Designing a nanobody against a bacterial glutathione S-transferase

The target was a bacterial protein annotated as a glutathione S-transferase, possibly just one domain of it. The site was a helical face together with the neighboring strands and loops.

Target sequence: MAPASDTTLRIEDAVNDLCPWSGKPIVPEALTLYNGAVVGFCDAACRDKFARAVASFEDALRARRVANAGLHQ

Starting nanobody: QVQLVQSGGGLVQAGGSLRLSCAASVRGFSIALMGWYRQAPGKQRELVADILINGTTDYADSGKGRFTISRDNAKNTVYLQMNRLKPEDTAVYYCHALALGPGPLFAWGQGTQVTVSS

Numbering runs sequentially along each chain and follows no antibody scheme. All structures and effects described here are computed predictions, plausible but untested by experiment.

In the starting design, CDR1 and CDR2 lay along the target helix carrying K49, S56 and F57, while CDR3 covered an aromatic patch around target W21, Y34 and F50.

The first variant, F106->L, changed a CDR3 ring that rested against target P20, W21, V39, F41 and F50. It was predicted to diminish binding sharply. Leucine kept only target P20, probably lacking the reach to cover this hydrophobic patch.

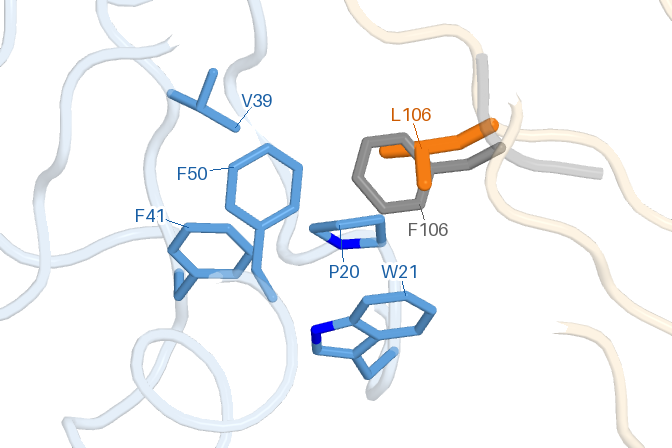
F106->L, with the old side chain gray, the new one orange, and target P20, W21, V39, F41 and F50 blue. In every panel, a dashed line is a polar contact in that particular model; the description keeps to bonds found in a majority of the models.

L100->N/G103->F replaced a CDR3 leucine lying against target Y34, V54 and F57, and a glycine grazing Y34. Predicted binding fell steeply. N100 hydrogen-bonded to target Y34 but lost V54, and F103 made little contact. A polar amide may have suited this greasy surface poorly, though the swaps were not separated.

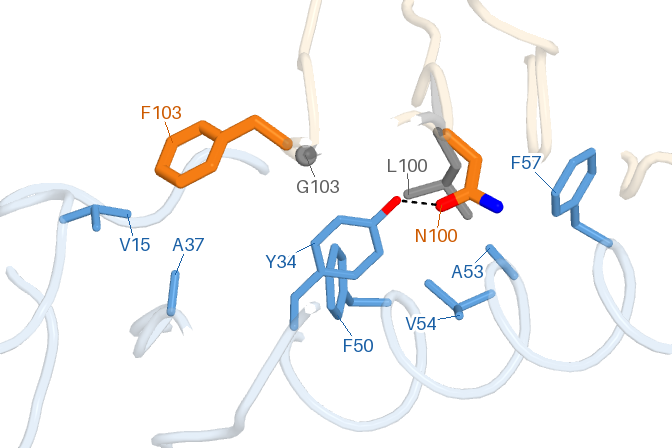
L100->N/G103->F near target Y34, V54 and F57.

T56->D/P102->G altered a CDR2 threonine with no lasting contact and a CDR3 proline whose backbone hydrogen-bonded to target N35. Predicted binding was essentially unchanged, and neither swap was kept. The N35 bond disappeared, perhaps offset by new contacts elsewhere with target A60 and R64.

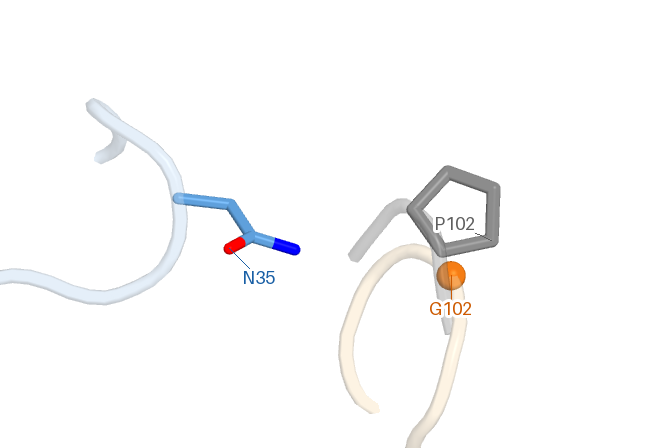
P102->G beside target N35.

In CDR3, L98->R replaced a side chain nestled against target W21 and F50. This was predicted to diminish binding greatly. The nanobody had no reliable placement, plausibly because burying a long, charged side chain among those rings was costly.

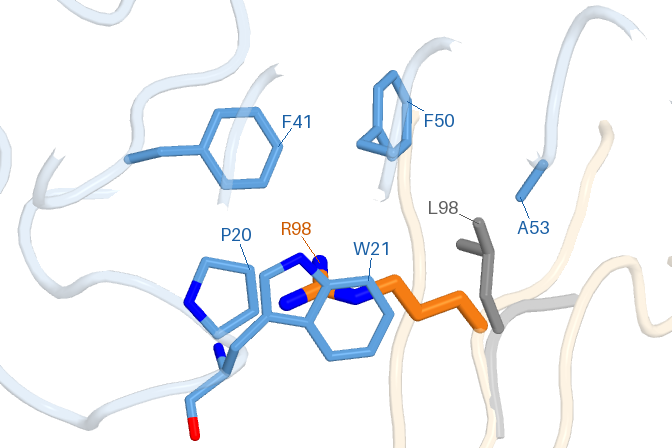
L98->R, laid onto the earlier pose, near target W21 and F50.

I53->S shortened a CDR2 residue that leaned on target S56. The swap was predicted to diminish binding. Serine hydrogen-bonded to that same residue, which apparently did not repay the loss of isoleucine's nonpolar packing.

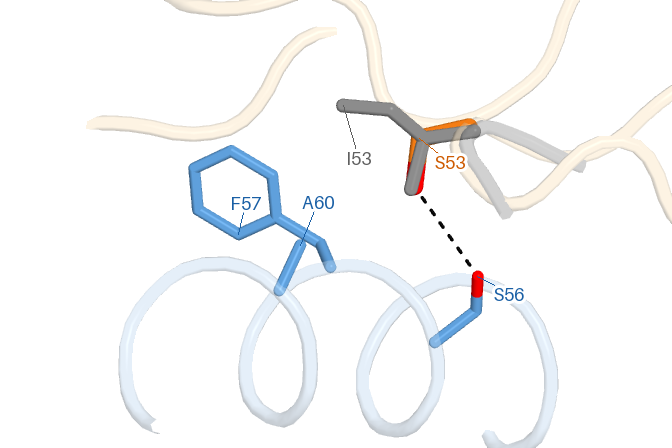
I53->S with target S56, F57 and A60.

F106->M returned to the ring spanning the target patch around W21 and F50. Predicted binding declined, though less than with leucine. Methionine held target P20 and F50, so its longer, flexible chain probably covered more of the vacated space.

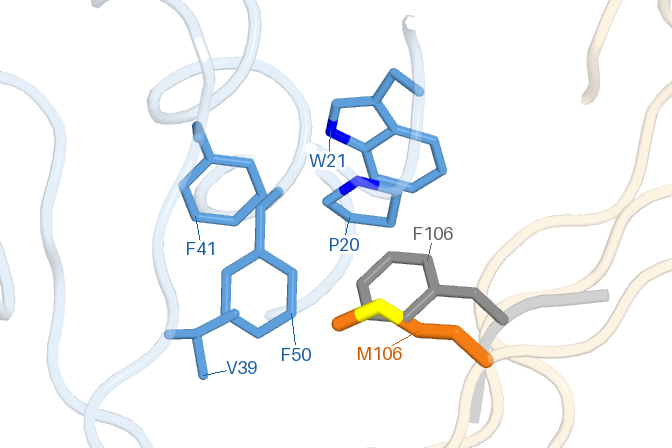
F106->M among target P20, W21, V39, F41 and F50.

N54->Y/L100->Y/P102->M/P104->I changed the residues hydrogen-bonded to target S56 and N35 (N54 and P102) and two that touched target Y34 (L100 and P104). It was predicted to diminish binding severely. No dependable pose emerged, so the contacts could not identify a culprit.

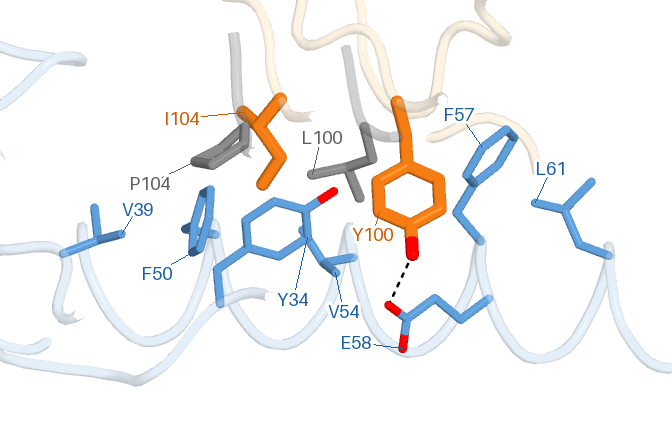
L100->Y/P104->I near target Y34, F50 and F57.

L100->T by itself altered the leucine touching target Y34, V54 and F57. A large drop in predicted binding followed. Like asparagine, threonine lost target V54, suggesting that this position needed leucine's nonpolar reach.

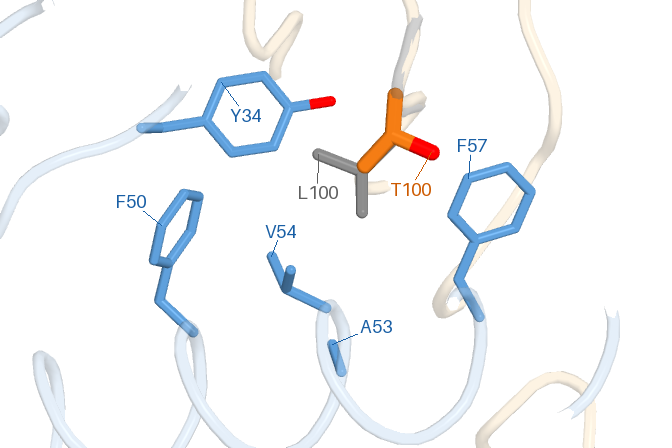
L100->T with target Y34, V54 and F57.

In CDR1, S30->N enlarged a residue resting on target F57. It was predicted to boost binding, and this became the best design so far. N30 still touched F57, while binder H96 and G101 gained hydrogen bonds to target W21 and N35, and some packing changed elsewhere. The benefit may have come from a subtle resettling of the interface.

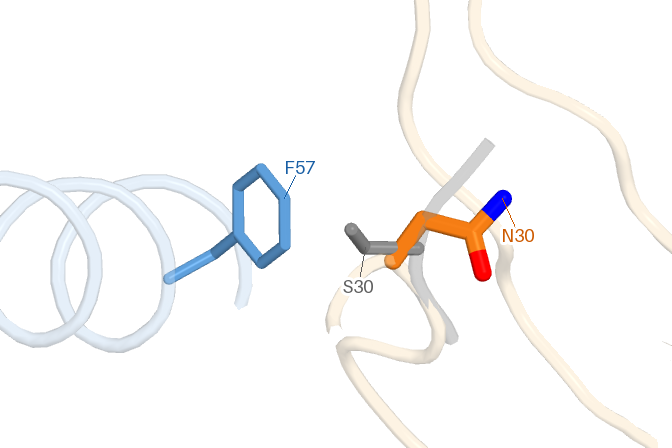
S30->N beside target F57.

With N30 carried forward, L52->T/F106->Q replaced a CDR2 leucine on target R52, A53 and S56, along with the ring on the aromatic patch. The pair was predicted to diminish binding strongly. The complex could not be placed with confidence, possibly because two hydrophobic contacts turned polar at once.

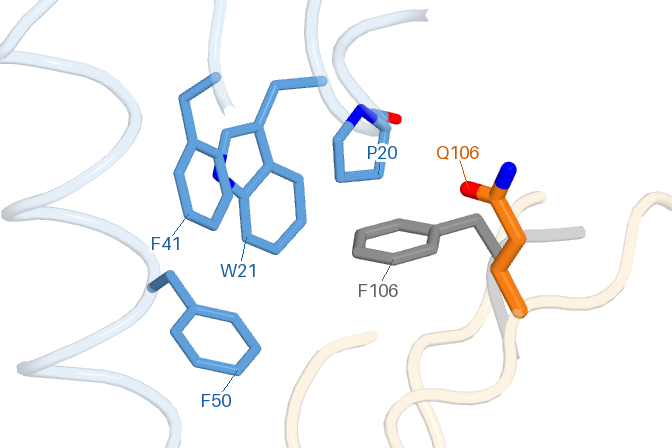
F106->Q near target P20, W21, F41 and F50.

A32->F/L98->W enlarged a CDR1 alanine facing target A53 and F57, and the leucine on target F50. Predicted binding dropped heavily. W98 added target P20 and W21, but the pose shifted and binder L33 lost target K49 and A53. The extra bulk probably pushed that part of CDR1 off the helix.

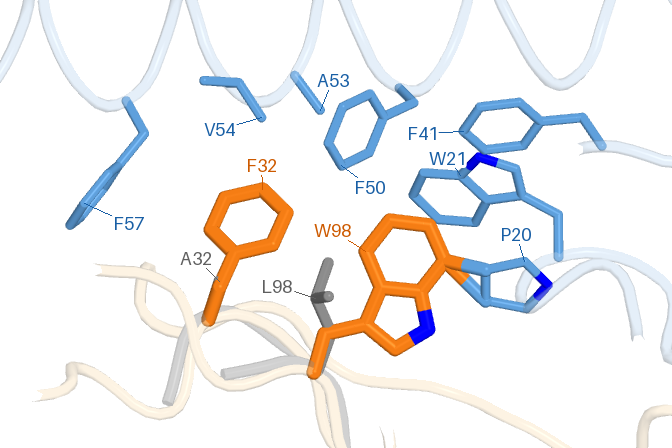
A32->F/L98->W, with the old binder laid onto the new pose, near target W21, F50, A53 and F57.

D50->Y/L98->M/L100->W/P104->F changed the CDR2 aspartate salt-bridged to target K49 and three CDR3 residues covering target Y34 and F50. Together they were predicted to diminish binding sharply. No trustworthy pose remained, leaving lost charge pairing and crowding as possible causes.

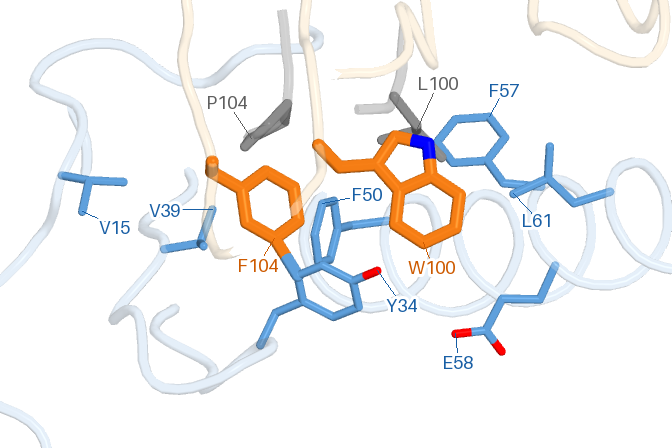
L100->W/P104->F around target Y34, F50 and F57.

A32->R lengthened the alanine against target A53 and F57. Modelled binding was much weaker. Arginine reached the backbone of target V54, but binder N54 lost its hydrogen bonds to target S56. As with phenylalanine, a large residue here seemed to disturb neighboring contacts.

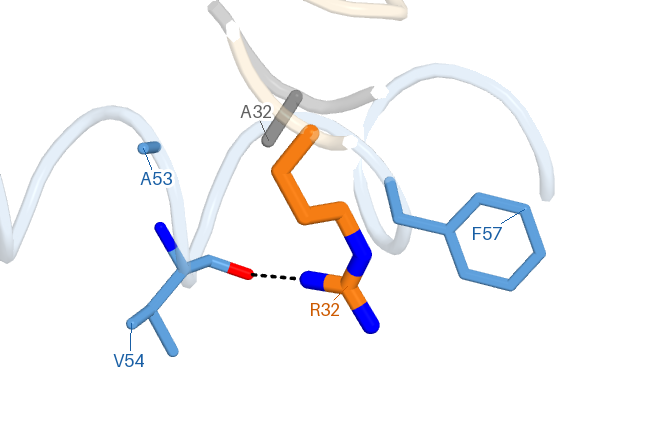
A32->R with target A53, V54 and F57.

D50->Y/L98->I/L100->I/G101->L altered the partner of target K49, both leucines on the aromatic patch, and a glycine whose backbone bonded to target Y34 and N35. The variant was predicted to diminish binding greatly. Its placement was too uncertain for contacts to explain the loss.

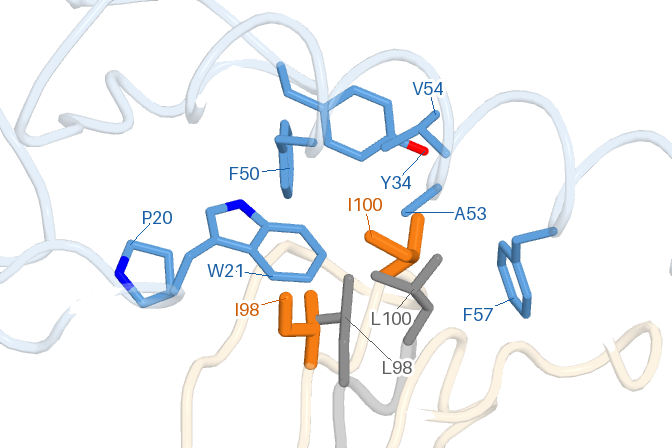
L98->I/L100->I near target W21, Y34, F50 and V54.

D50->G removed just the side chain paired with target K49. Predicted binding fell a long way. Glycine made no stable contact, and binder L33 also lost touch with the lysine. The salt bridge was probably an important anchor, consistent with both variants carrying Y50.

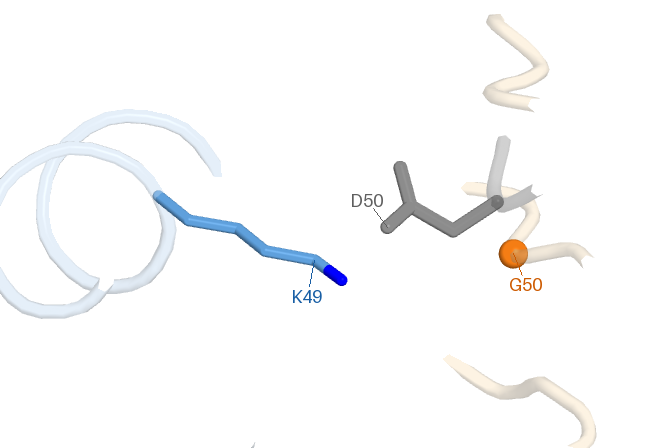
D50->G beside target K49.

L33->M/G103->S/P104->M/F106->V changed the CDR1 leucine on target K49 and A53, the glycine grazing target Y34, the proline on target Y34 and F50, and the ring on target P20, W21, F41 and F50. The combination was predicted to boost binding and became the best design so far. M33 added target W21, S103 remained peripheral, M104 kept the proline's partners, and V106 held only target P20 and W21. Since shrinking F106 alone had hurt, the two methionines may have compensated by filling nearby space, but no single swap could be credited.

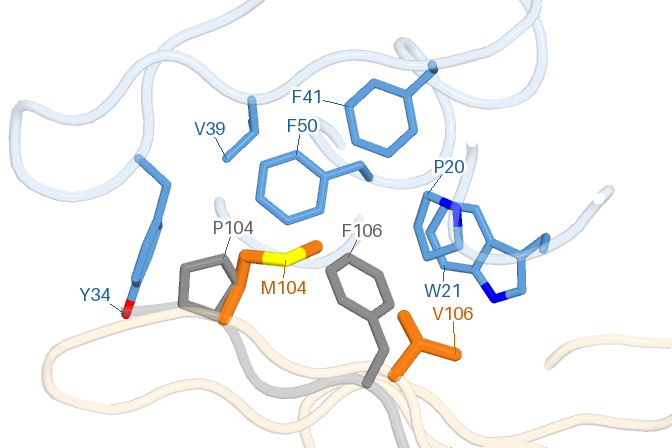
P104->M/F106->V among target P20, W21, Y34, F41 and F50.

On that background, F29->S/T56->S changed a CDR1 and a CDR2 residue, neither in steady contact with the target. This was predicted to boost binding, and both swaps were kept. S29 hydrogen-bonded to target R64, while the binder's S56 still had no steady partner. Binder I53 also reached target A60, and M104 reached target F41, so either the new bond or better seating could have helped.

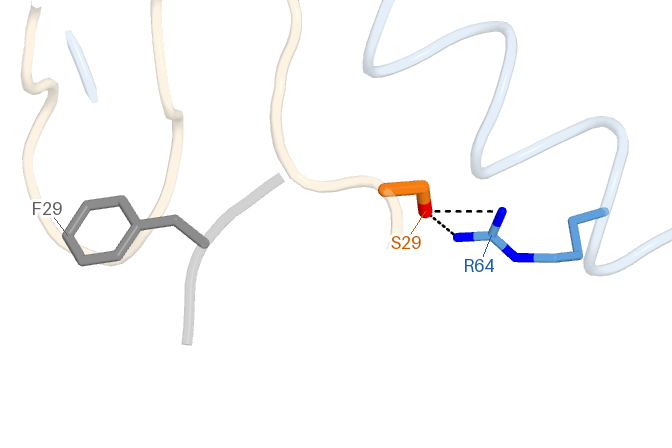
F29->S, with the old binder laid onto the new pose, near target R64.

S29->A removed the hydroxyl bonded to target R64. Predicted binding stayed about level, and serine was retained. Alanine had no lasting contact, suggesting that the bond mattered little and that the previous gain came from losing the phenylalanine or from T56->S.

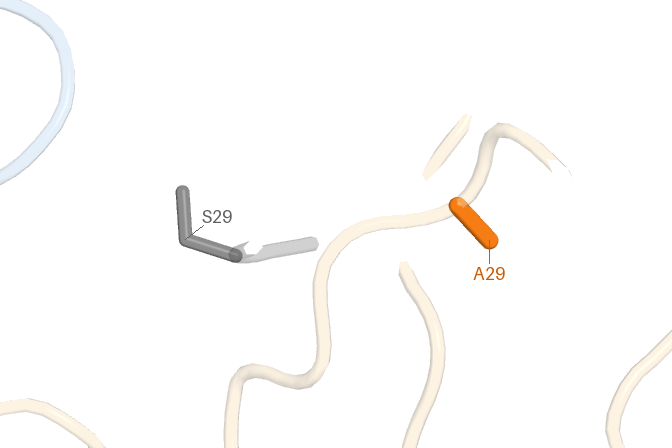
S29->A, with the old binder laid onto the new pose and no target residue close enough to draw.

N54->V/H96->R/G101->Y/S103->D replaced three residues hydrogen-bonded to target S56, W21 and Y34, respectively, and a serine skimming Y34. It was predicted to diminish binding severely. R96 bonded to the backbone of target P20 and W21, Y101 met target F57, and binder D58 gained a salt bridge to target K49. However, hydrogen bonds to target S56, Y34 and N35 vanished, among others, and those losses probably outweighed the gains.

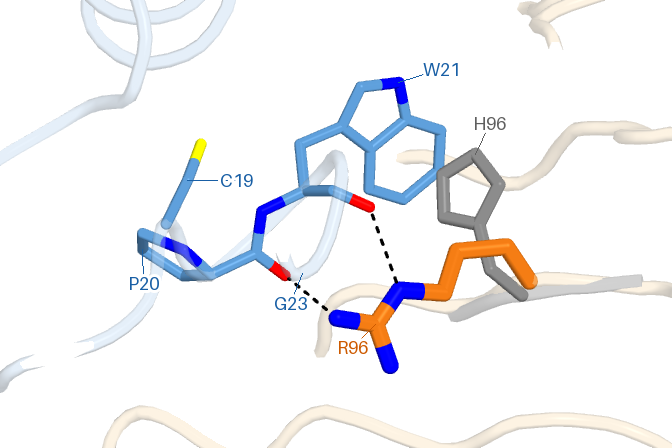
H96->R near target P20 and W21.

The best design overall carried F29->S/S30->N/L33->M/T56->S/G103->S/P104->M/F106->V. It had a confidently modelled interface and was predicted to bind far better than the start.

Final sequence: QVQLVQSGGGLVQAGGSLRLSCAASVRGSNIAMMGWYRQAPGKQRELVADILINGSTDYADSGKGRFTISRDNAKNTVYLQMNRLKPEDTAVYYCHALALGPSMLVAWGQGTQVTVSS

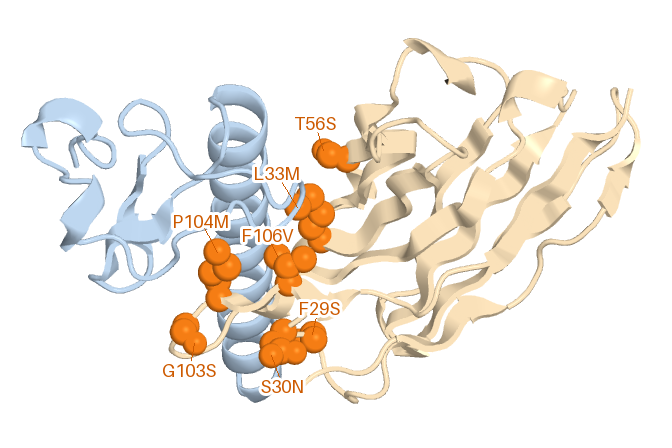
The final complex, with the target pale blue, the binder pale orange and side chains that differ from the start as orange spheres.

For this target, the predictions favored well-fitted nonpolar side chains over the aromatic patch: leucines at binder positions 98 and 100, and either F106 or, better, V106 in the set with M33, S103 and M104. Around that core they favored an aspartate at 50 opposite target K49, an asparagine at 30 on target F57, a small residue at 32 and a nonpolar one at 53. The preferred designs also preserved hydrogen bonds from N54 to target S56 and from the CDR3 backbone to target Y34 and N35, while position 29 accepted serine or alanine. The predictions argued against polar or charged residues at 98 and 100, bulk at 32, shrinking F106 on its own, and giving up the D50 salt bridge.